# Fitting a nanobody to a helix of a nucleotidyl transferase domain protein

The site on this target, a polymerase nucleotidyl transferase domain-containing protein from an Actinomycetes bacterium, mixes oily and charged chemistry. Leucine, phenylalanine and small residues lie among lysine and glutamates on a helical surface, with a loop arginine nearby. A binder has to cover nonpolar surface without stripping water from charges it cannot pair.

Target sequence: MGLRRQPRRLGRLSGPVGRRVRRHRHDLVAAAADHRVKNLRMFGSVARGEDRPDSDVDPLADLPPGLSLFGLGKVEAELEAILGSRVDLIPAGDLKPGARARAERDLVAL

Starting nanobody: QVQLQESGGGLVQAGGSLRLSCAASGRTFSIYNVGWFRKAPGKEREFVAAIILSTGSTYYADSVKGRFAFSRDNAKNTVYLQMNSLKPEDTAVYYCVALGIVRNAYGRPVANDYWGQGTQVTVSS

Predicted structure:
Amino acid sequence: MGLRRQPRRLGRLSGPVGRRVRRHRHDLVAAAADHRVKNLRMFGSVARGEDRPDSDVDPLADLPPGLSLFGLGKVEAELEAILGSRVDLIPAGDLKPGARARAERDLVAL
Amino acid sequence: QVQLQESGGGLVQAGGSLRLSCAASGRTFSIYNVGWFRKAPGKEREFVAAIILSTGSTYYADSVKGRFAFSRDNAKNTVYLQMNSLKPEDTAVYYCVALGIVRNAYGRPVANDYWGQGTQVTVSS
């Protein structure tokens, strides 16, 4: 069972890092798309508006087949440069079933 | 422009060790990652190892985990790959790759790869 399409709930991105994500969302999506990374979504504290100024950003996304660890690092570096926050990009296919259920409740699609 | 100089390759017996160096020169700003790739005759180029310079986090291909290790000398702008317990299948040209962040025509940060010329590593049985 894959992740369902989520409605955009951009207003939930209300914390300090979340507001930067919301402000820069078009650039984030464009950078991801240049690397064929799709369906970029926020979850966790950033998605709930509970982030602090020093919070990391852990977005979920669908990665292209064959993306190497070096290639993943390139995408993360571009997103970090856009946001000014540390980014740990999580492949949606790597979520365990329990973690997937929790993530789906909180998702904010960009 | 960034220039990368690899060194430290050579001929070594199986079980031996080599240390590869990757030195950056020129205008080196916003280098985010350094990686090593290798190309053996008849094989596709493959990822070997990478280090994220801001955190020191390291990543290794499964075929080299536990045998290869990064270190660095910030004063010399140099990254090292220590290669231990070398095997004949490690024989390849090793390429250093640096990831730099530049801005595109729209001002968005994008990553550019900068590749060295390669250094030959040959492991005899």
């Amino acid at each position: 069972m894959g992740l369902r399409r989520q409605p955009r709930r951009l207003g939930r991105l209300s914390g300090p890092v979340g507001r930067r994500v919301r402000r820069h969302r078009h650039d984030l999506v464009a950078a991801a798309a240049d690397h064929r990374v799709k369906n970029l979504r926020m979850f966790g504290s950033v998605a709930r508006g509970e982030d602090r100024p020093d919070s990391d950003v852990d977005p979920l996304a669908d990665l292209p087949p064959g993306l190497s660890l070096f290639g993943l690092g390139k995408v993360e570096a571009e997103l970090e440069a856009i946001l000014g926050s540390r980014v740990d990009l999580i492949p949606a296919g790597d979520l365990k079933p329990g973690a997937r259920a929790r993530a789906e409740r909180d998702l904010v699609a960009l | 422009q960034v220039q990368l100089q690899e060194s430290g390759g050579g001929l070594v017996q199986a079980g031996g060790s080599l240390r590869l160096s990757c030195a950056a020169s020129g205008r080196t700003f916003s280098i985010y990652n350094v990686g090593w790739f290798r190309k053996a005759p008849g094989k596709e180029r493959e990822f070997v190892a990478a280090i994220i310079l801001s955190t020191g986090s390291t990543y290794y291909a499964d075929s080299v985990k536990g045998r290869f290790a990064f270190s660095r000398d910030n004063a010399k702008n140099t990254v090292y790959l220590q290669m231990n317990s070398l095997k004949p299948e490690d024989t390849a040209v090793y390429y250093c790759v640096a990831l730099g962040i530049v801005r595109n025509a729209y001002g968005r940060p994008v990553a550019n790869d900068y590749w060295g010329q390669g250094t030959q590593v040959t492991v005899s049985s």

All structures and outcomes here come from computational prediction and assessment of the interface, not from measurement. Numbering is sequential along each chain and follows no antibody scheme. Residues belong to the nanobody unless marked as the target's.

## 1. Asn33 to Met

Changing Asn33 to Met in CDR1 is predicted to improve binding. Asparagine only grazes target Phe70 and Gly73, whereas methionine packs against the phenylalanine. A flexible, nonpolar side chain probably suits that ring better than an amide does. This mutant becomes the running best.

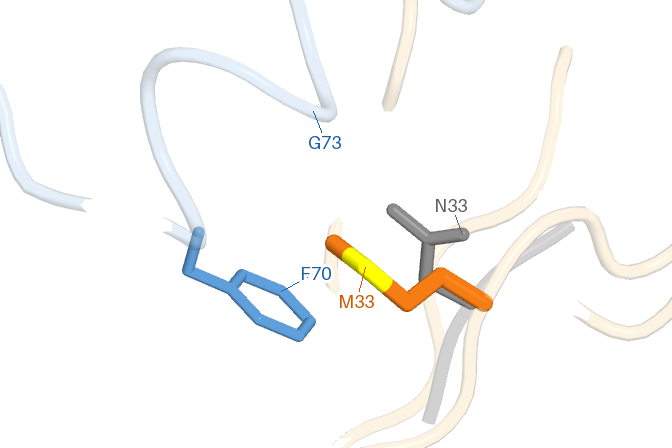
Asn33 to Met beside target Phe70 and Gly73, with the old side chain gray, the new one orange and target residues blue. These views use one predicted model apiece and draw its polar contacts as dashes; the description keeps to bonds found in a majority of the models.

## 2. Ser54 to Arg

Ser54 to Arg in CDR2 ranks about the same and is not kept. Serine has no stable contact. Arginine forms a salt bridge with target Glu80 but also approaches target Arg86, so repulsion may cancel the gain.

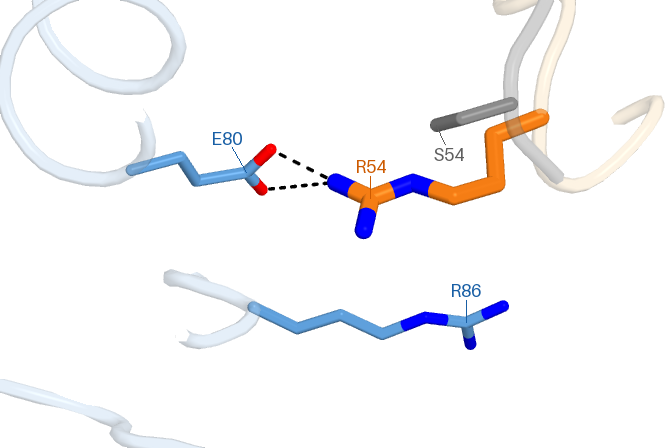
Ser54 to Arg with target Glu80 and Arg86.

## 3. Met33 to Asn, Asn112 to Pro

Reverting Met33 to Asn while changing Asn112 to Pro is predicted to weaken binding. Position 33 gives up its packing on target Phe70 and merely brushes target Gly73, a likely cost given the first mutant. Position 112 in CDR3 has no lasting contact either way, although proline could also affect the loop.

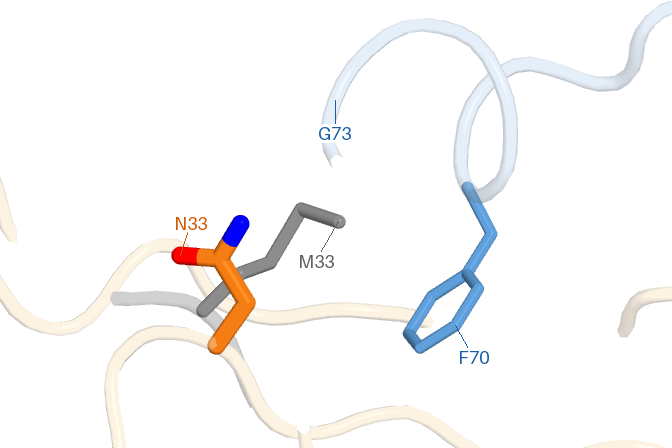
Met33 to Asn with target Phe70 and Gly73.

## 4. Gly35 to Tyr, Leu99 to Glu

With Gly35 to Tyr in CDR1 and Leu99 to Glu in CDR3, predicted affinity decreases sharply. Glutamate keeps leucine's packing on target Lys74 and adds a salt bridge to it. However, tyrosine loses glycine's light touch on target Phe70, Phe37 and Val97 also leave that ring, and Phe47 leaves target Leu69. The bulky tyrosine may push the nonpolar surfaces apart, at a cost the new charge pair cannot repay.

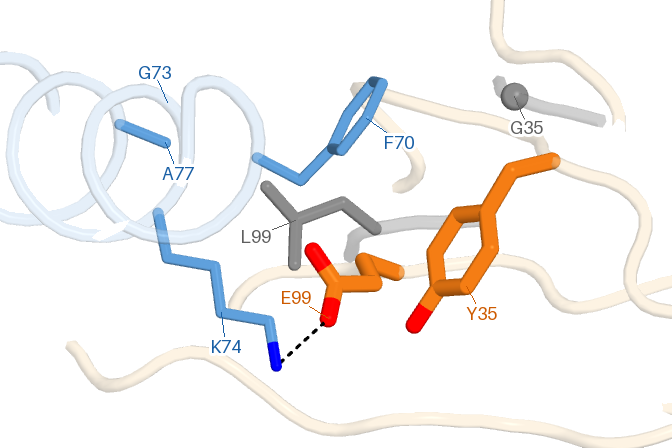
Leu99 to Glu and Gly35 to Tyr with target Phe70, Gly73, Lys74 and Ala77.

## 5. Tyr59 to Phe, Pro109 to Ile

Tyr59 to Phe in CDR2 and Pro109 to Ile in CDR3 leave predicted affinity essentially unchanged. Position 59 still rests on target Leu69, and position 109 on target Ala81 and Ile82, though Arg108 loses target Ala30. Both sites seem to tolerate a similar nonpolar surface. Neither mutation is kept.

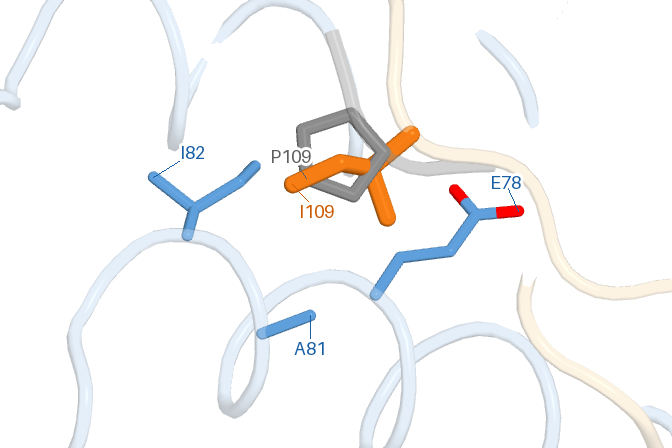
Pro109 to Ile with target Glu78, Ala81 and Ile82.

## 6. Tyr32 to Trp, Leu99 to Arg, Asp113 to Ser

The mutant combining Tyr32 to Trp, Leu99 to Arg and Asp113 to Ser ranks far worse. It cannot be placed reliably on the target, so its contacts are unknown. In the running best, Tyr32 covers target Gly73, Ala77 and Glu80, while Leu99 packs on target Lys74 and Asp113 pairs with its charge. Putting arginine beside that lysine while removing the aspartate is plausibly unfavorable.

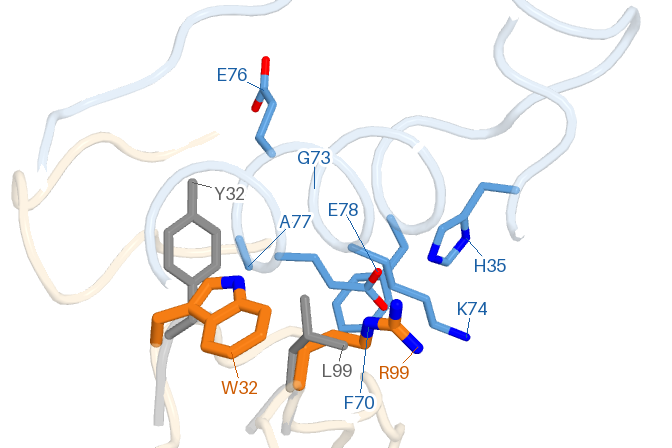
Tyr32 to Trp and Leu99 to Arg, overlaid on the earlier design's pose, with target residues including Gly73, Lys74 and Ala77.

## 7. Tyr59 to Gly, Ile101 to Tyr, Pro109 to Val

Together, Tyr59 to Gly, Ile101 to Tyr and Pro109 to Val are predicted to impair binding severely. No dependable complex emerges, so explanations are tentative. Glycine removes the ring that covers target Leu69, and tyrosine may be too large for isoleucine's place against target Ala77 and Glu78. Valine at 109 seems a lesser suspect, since isoleucine is tolerated there.

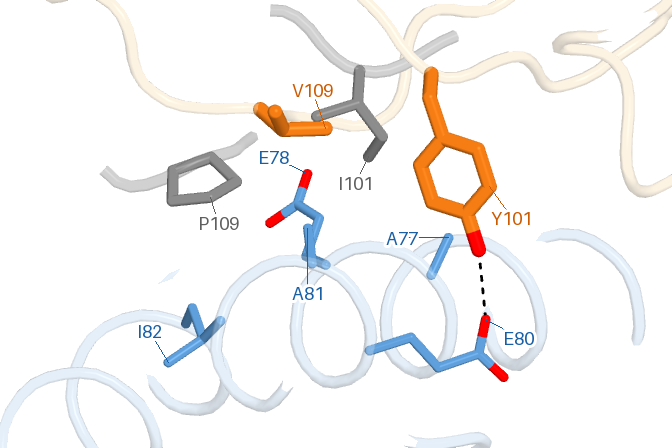
Ile101 to Tyr and Pro109 to Val with target Ala77, Glu78, Glu80, Ala81 and Ile82.

## 8. Val34 to Ser, Leu99 to Asn, Arg108 to Lys

Predicted affinity decreases greatly with Val34 to Ser, Leu99 to Asn and Arg108 to Lys. The mutant's binding geometry is uncertain. Beforehand, Arg108 lies against target Asp27, Ala30, Ala31 and Ile82 and forms a salt bridge with target Asp34. Lysine may not reproduce that fit, and asparagine offers target Lys74 less nonpolar surface than leucine. Val34 has no stable target contact but may support the nanobody's fold.

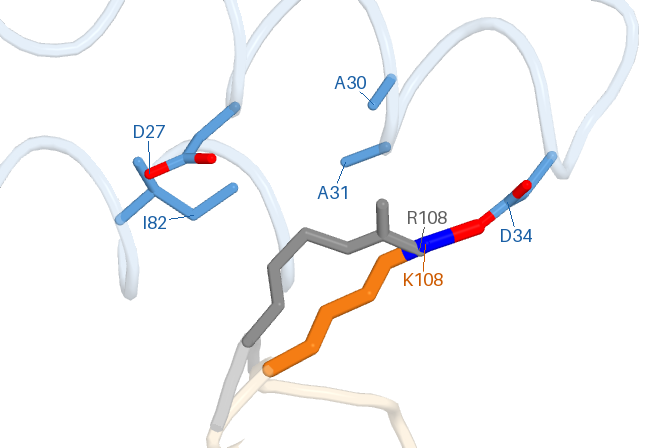
Arg108 to Lys with target Asp27, Ala30, Ala31, Asp34 and Ile82.

## 9. Gly35 to Tyr, Pro109 to Leu

Pairing Gly35 to Tyr with Pro109 to Leu ranks far worse. The modelled complex is too uncertain to show whether leucine keeps proline's contact with target Ala81 and Ile82. Tyr35, shared with mutant 4, again suggests crowding near target Phe70, but it is not tested alone.

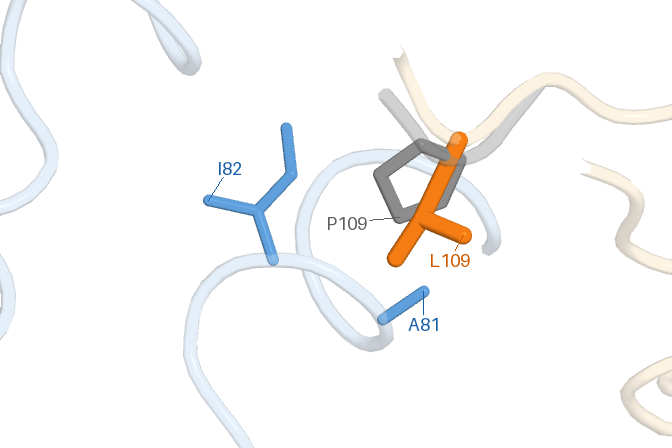
Pro109 to Leu with target Ala81 and Ile82.

## 10. Ser54 to Asn, Thr55 to Ser

Ser54 to Asn and Thr55 to Ser in CDR2 are predicted to strengthen binding. Previously unengaged, position 54 now hydrogen bonds to target Glu80 and makes a backbone hydrogen bond with target Arg86. Position 55 eases off that arginine. Elsewhere, Met33 gains target Leu69 and Arg108 loses target Ala30. A neutral amide may suit these opposite charges better than arginine does, though its effect is not isolated. Both mutations join the running best.

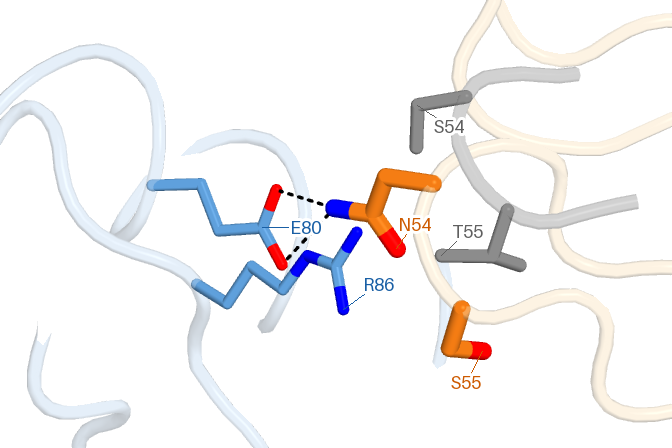
Ser54 to Asn and Thr55 to Ser with target Glu80 and Arg86.

## 11. Gly100 to Ala, Ile101 to Val, Arg103 to Tyr

The CDR3 mutant with Gly100 to Ala, Ile101 to Val and Arg103 to Tyr ranks better. Position 100 still has no stable contact, valine keeps target Ala77 but loses target Glu78, and Tyr103 gains only a faint touch on target Ala81. These contacts do not explain the improvement. All three mutations carry forward.

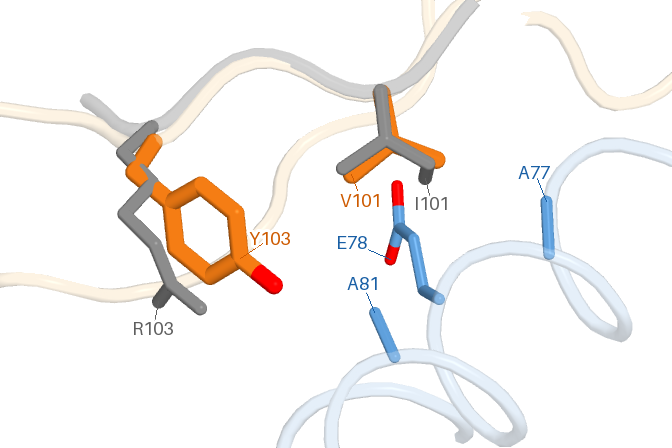
Ile101 to Val and Arg103 to Tyr with target Ala77, Glu78 and Ala81.

## 12. Tyr32 to Ser, Gly35 to Tyr

Tyr32 to Ser with Gly35 to Tyr is predicted to weaken binding greatly. Tyr32 spans target Gly73, Ala77 and Glu80 and hydrogen bonds to target Glu76, whereas serine scarcely reaches the alanine. Tyr35 does pack on target Phe70, but Val97 and Leu99 lose that ring, and Phe47 shifts to it from target Leu69. Lost helix coverage and displaced packing may both contribute.

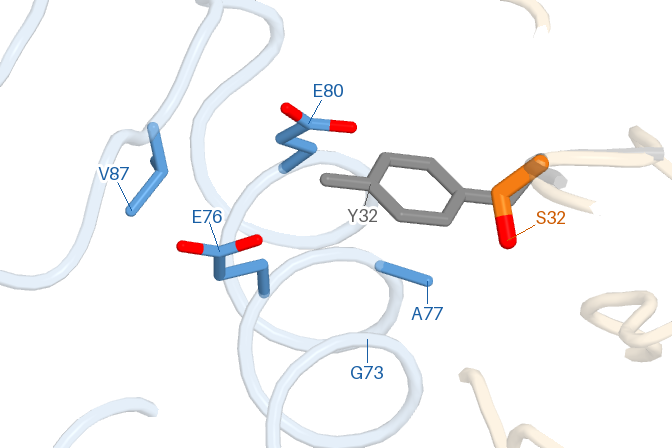
Tyr32 to Ser with target Gly73, Glu76, Ala77, Glu80 and Val87.

## 13. Tyr32 to Glu, Asn54 to Ser

With Tyr32 to Glu and Asn54 to Ser, predicted affinity decreases. Of the tyrosine's packing partners, glutamate keeps only target Ala77, and it brings a like charge near target Glu80. Serine loses the hydrogen bond to target Glu80 and most of the contact with target Arg86. Either change could account for the decline.

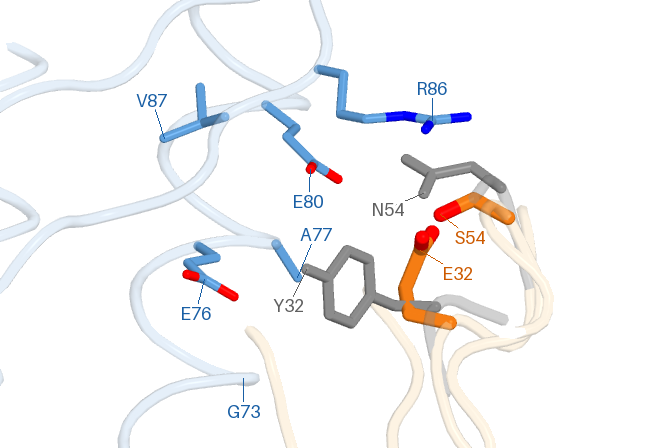
Tyr32 to Glu and Asn54 to Ser with target residues including Ala77, Glu80 and Arg86.

## 14. Leu99 to Val, Asp113 to Leu

Leu99 to Val and Asp113 to Leu are predicted to improve binding. Valine stays on target Lys74 but releases target Phe70 and Gly73. Position 113 trades its salt bridge with that lysine for packing on target Phe70, which Phe47 now also reaches. Better enclosure of the ring may outweigh the lost charge pair. This mutant becomes the running best.

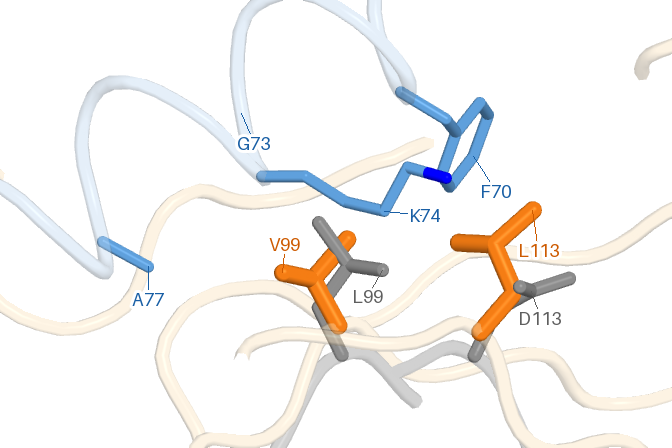
Leu99 to Val and Asp113 to Leu with target Phe70, Gly73, Lys74 and Ala77.

## 15. Tyr103 to Val, Leu113 to Ser

Tyr103 to Val with Leu113 to Ser ranks about level and is not adopted. Position 103 loses its slight contact with target Ala81, and position 113 leaves target Phe70 to graze target Lys74. Val99 now packs on the ring and Arg108 forms a salt bridge with target Asp34, which may compensate.

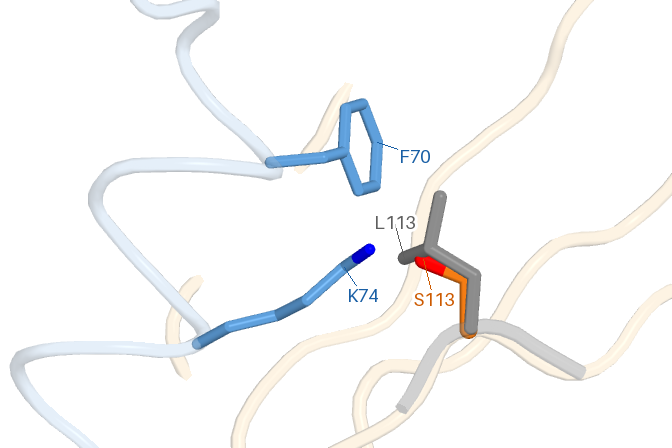
Leu113 to Ser with target Phe70 and Lys74.

## 16. Tyr32 to Phe, Tyr103 to Gly

Predicted affinity holds steady with Tyr32 to Phe and Tyr103 to Gly, and neither is kept. Phenylalanine preserves the packing on target Gly73, Glu76, Ala77 and Glu80 without the hydrogen bond, suggesting that the ring matters more than the hydroxyl. Position 103 no longer brushes target Ala81, while Arg108 gains packing on target Asp27, Ala30 and Ala31, which could mask a small loss.

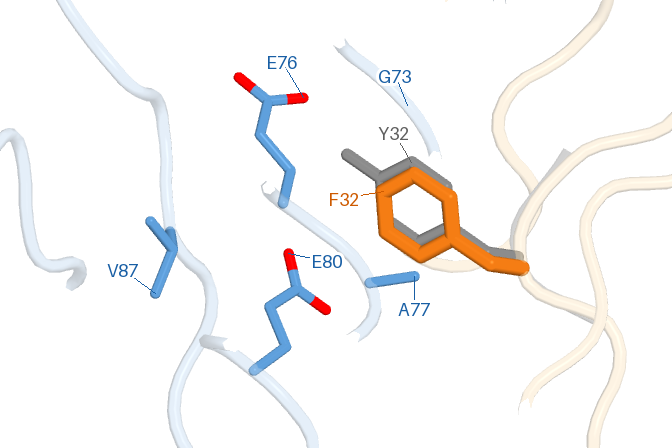
Tyr32 to Phe with target Gly73, Glu76, Ala77, Glu80 and Val87.

## What this target wants from a binder

The overall best is mutant 14, which ranks far better than the start and has a confidently predicted interface. It carries Met33, Asn54, Ser55, Val99, Ala100, Val101, Tyr103 and Leu113.

Final nanobody: QVQLQESGGGLVQAGGSLRLSCAASGRTFSIYMVGWFRKAPGKEREFVAAIILNSGSTYYADSVKGRFAFSRDNAKNTVYLQMNSLKPEDTAVYYCVAVAVVYNAYGRPVANLYWGQGTQVTVSS

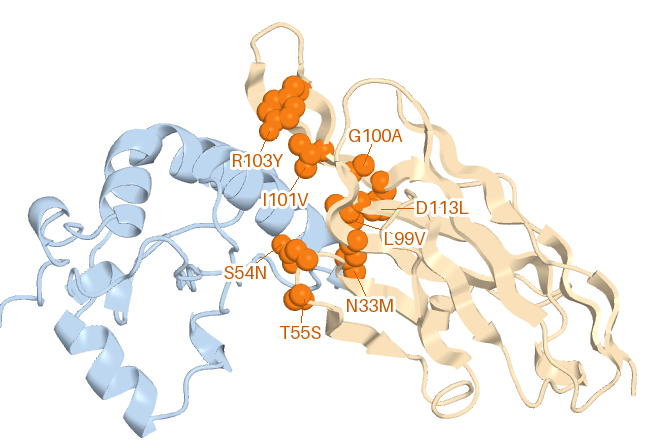
The final complex, with the target pale blue, the nanobody pale orange and side chains that differ from the start as orange spheres.

The predictions favor a nonpolar enclosure around target Leu69 and Phe70, built from Met33, framework Phe37 and Phe47, Tyr59, Val97 and Leu113. Of these, only Met33 has an isolated benefit, and Leu113 appears replaceable. Along the helix, they favor a tyrosine or phenylalanine ring at 32 and compact nonpolar residues at 99, 101 and 109, with Ala111 making a backbone hydrogen bond to target Glu78. Near target Glu80 and Arg86, they favor neutral, hydrogen-bonding Asn54 alongside Ser55.

The changes to avoid are inferred from combined mutations: tyrosine in place of Gly35, polar or charged residues at 99, loss of the ring at 32 or 59, and a bulky ring at 101. Neither mutant whose new side chain forms a salt bridge ranks better, so the predictions favor preserving nonpolar packing over adding charge.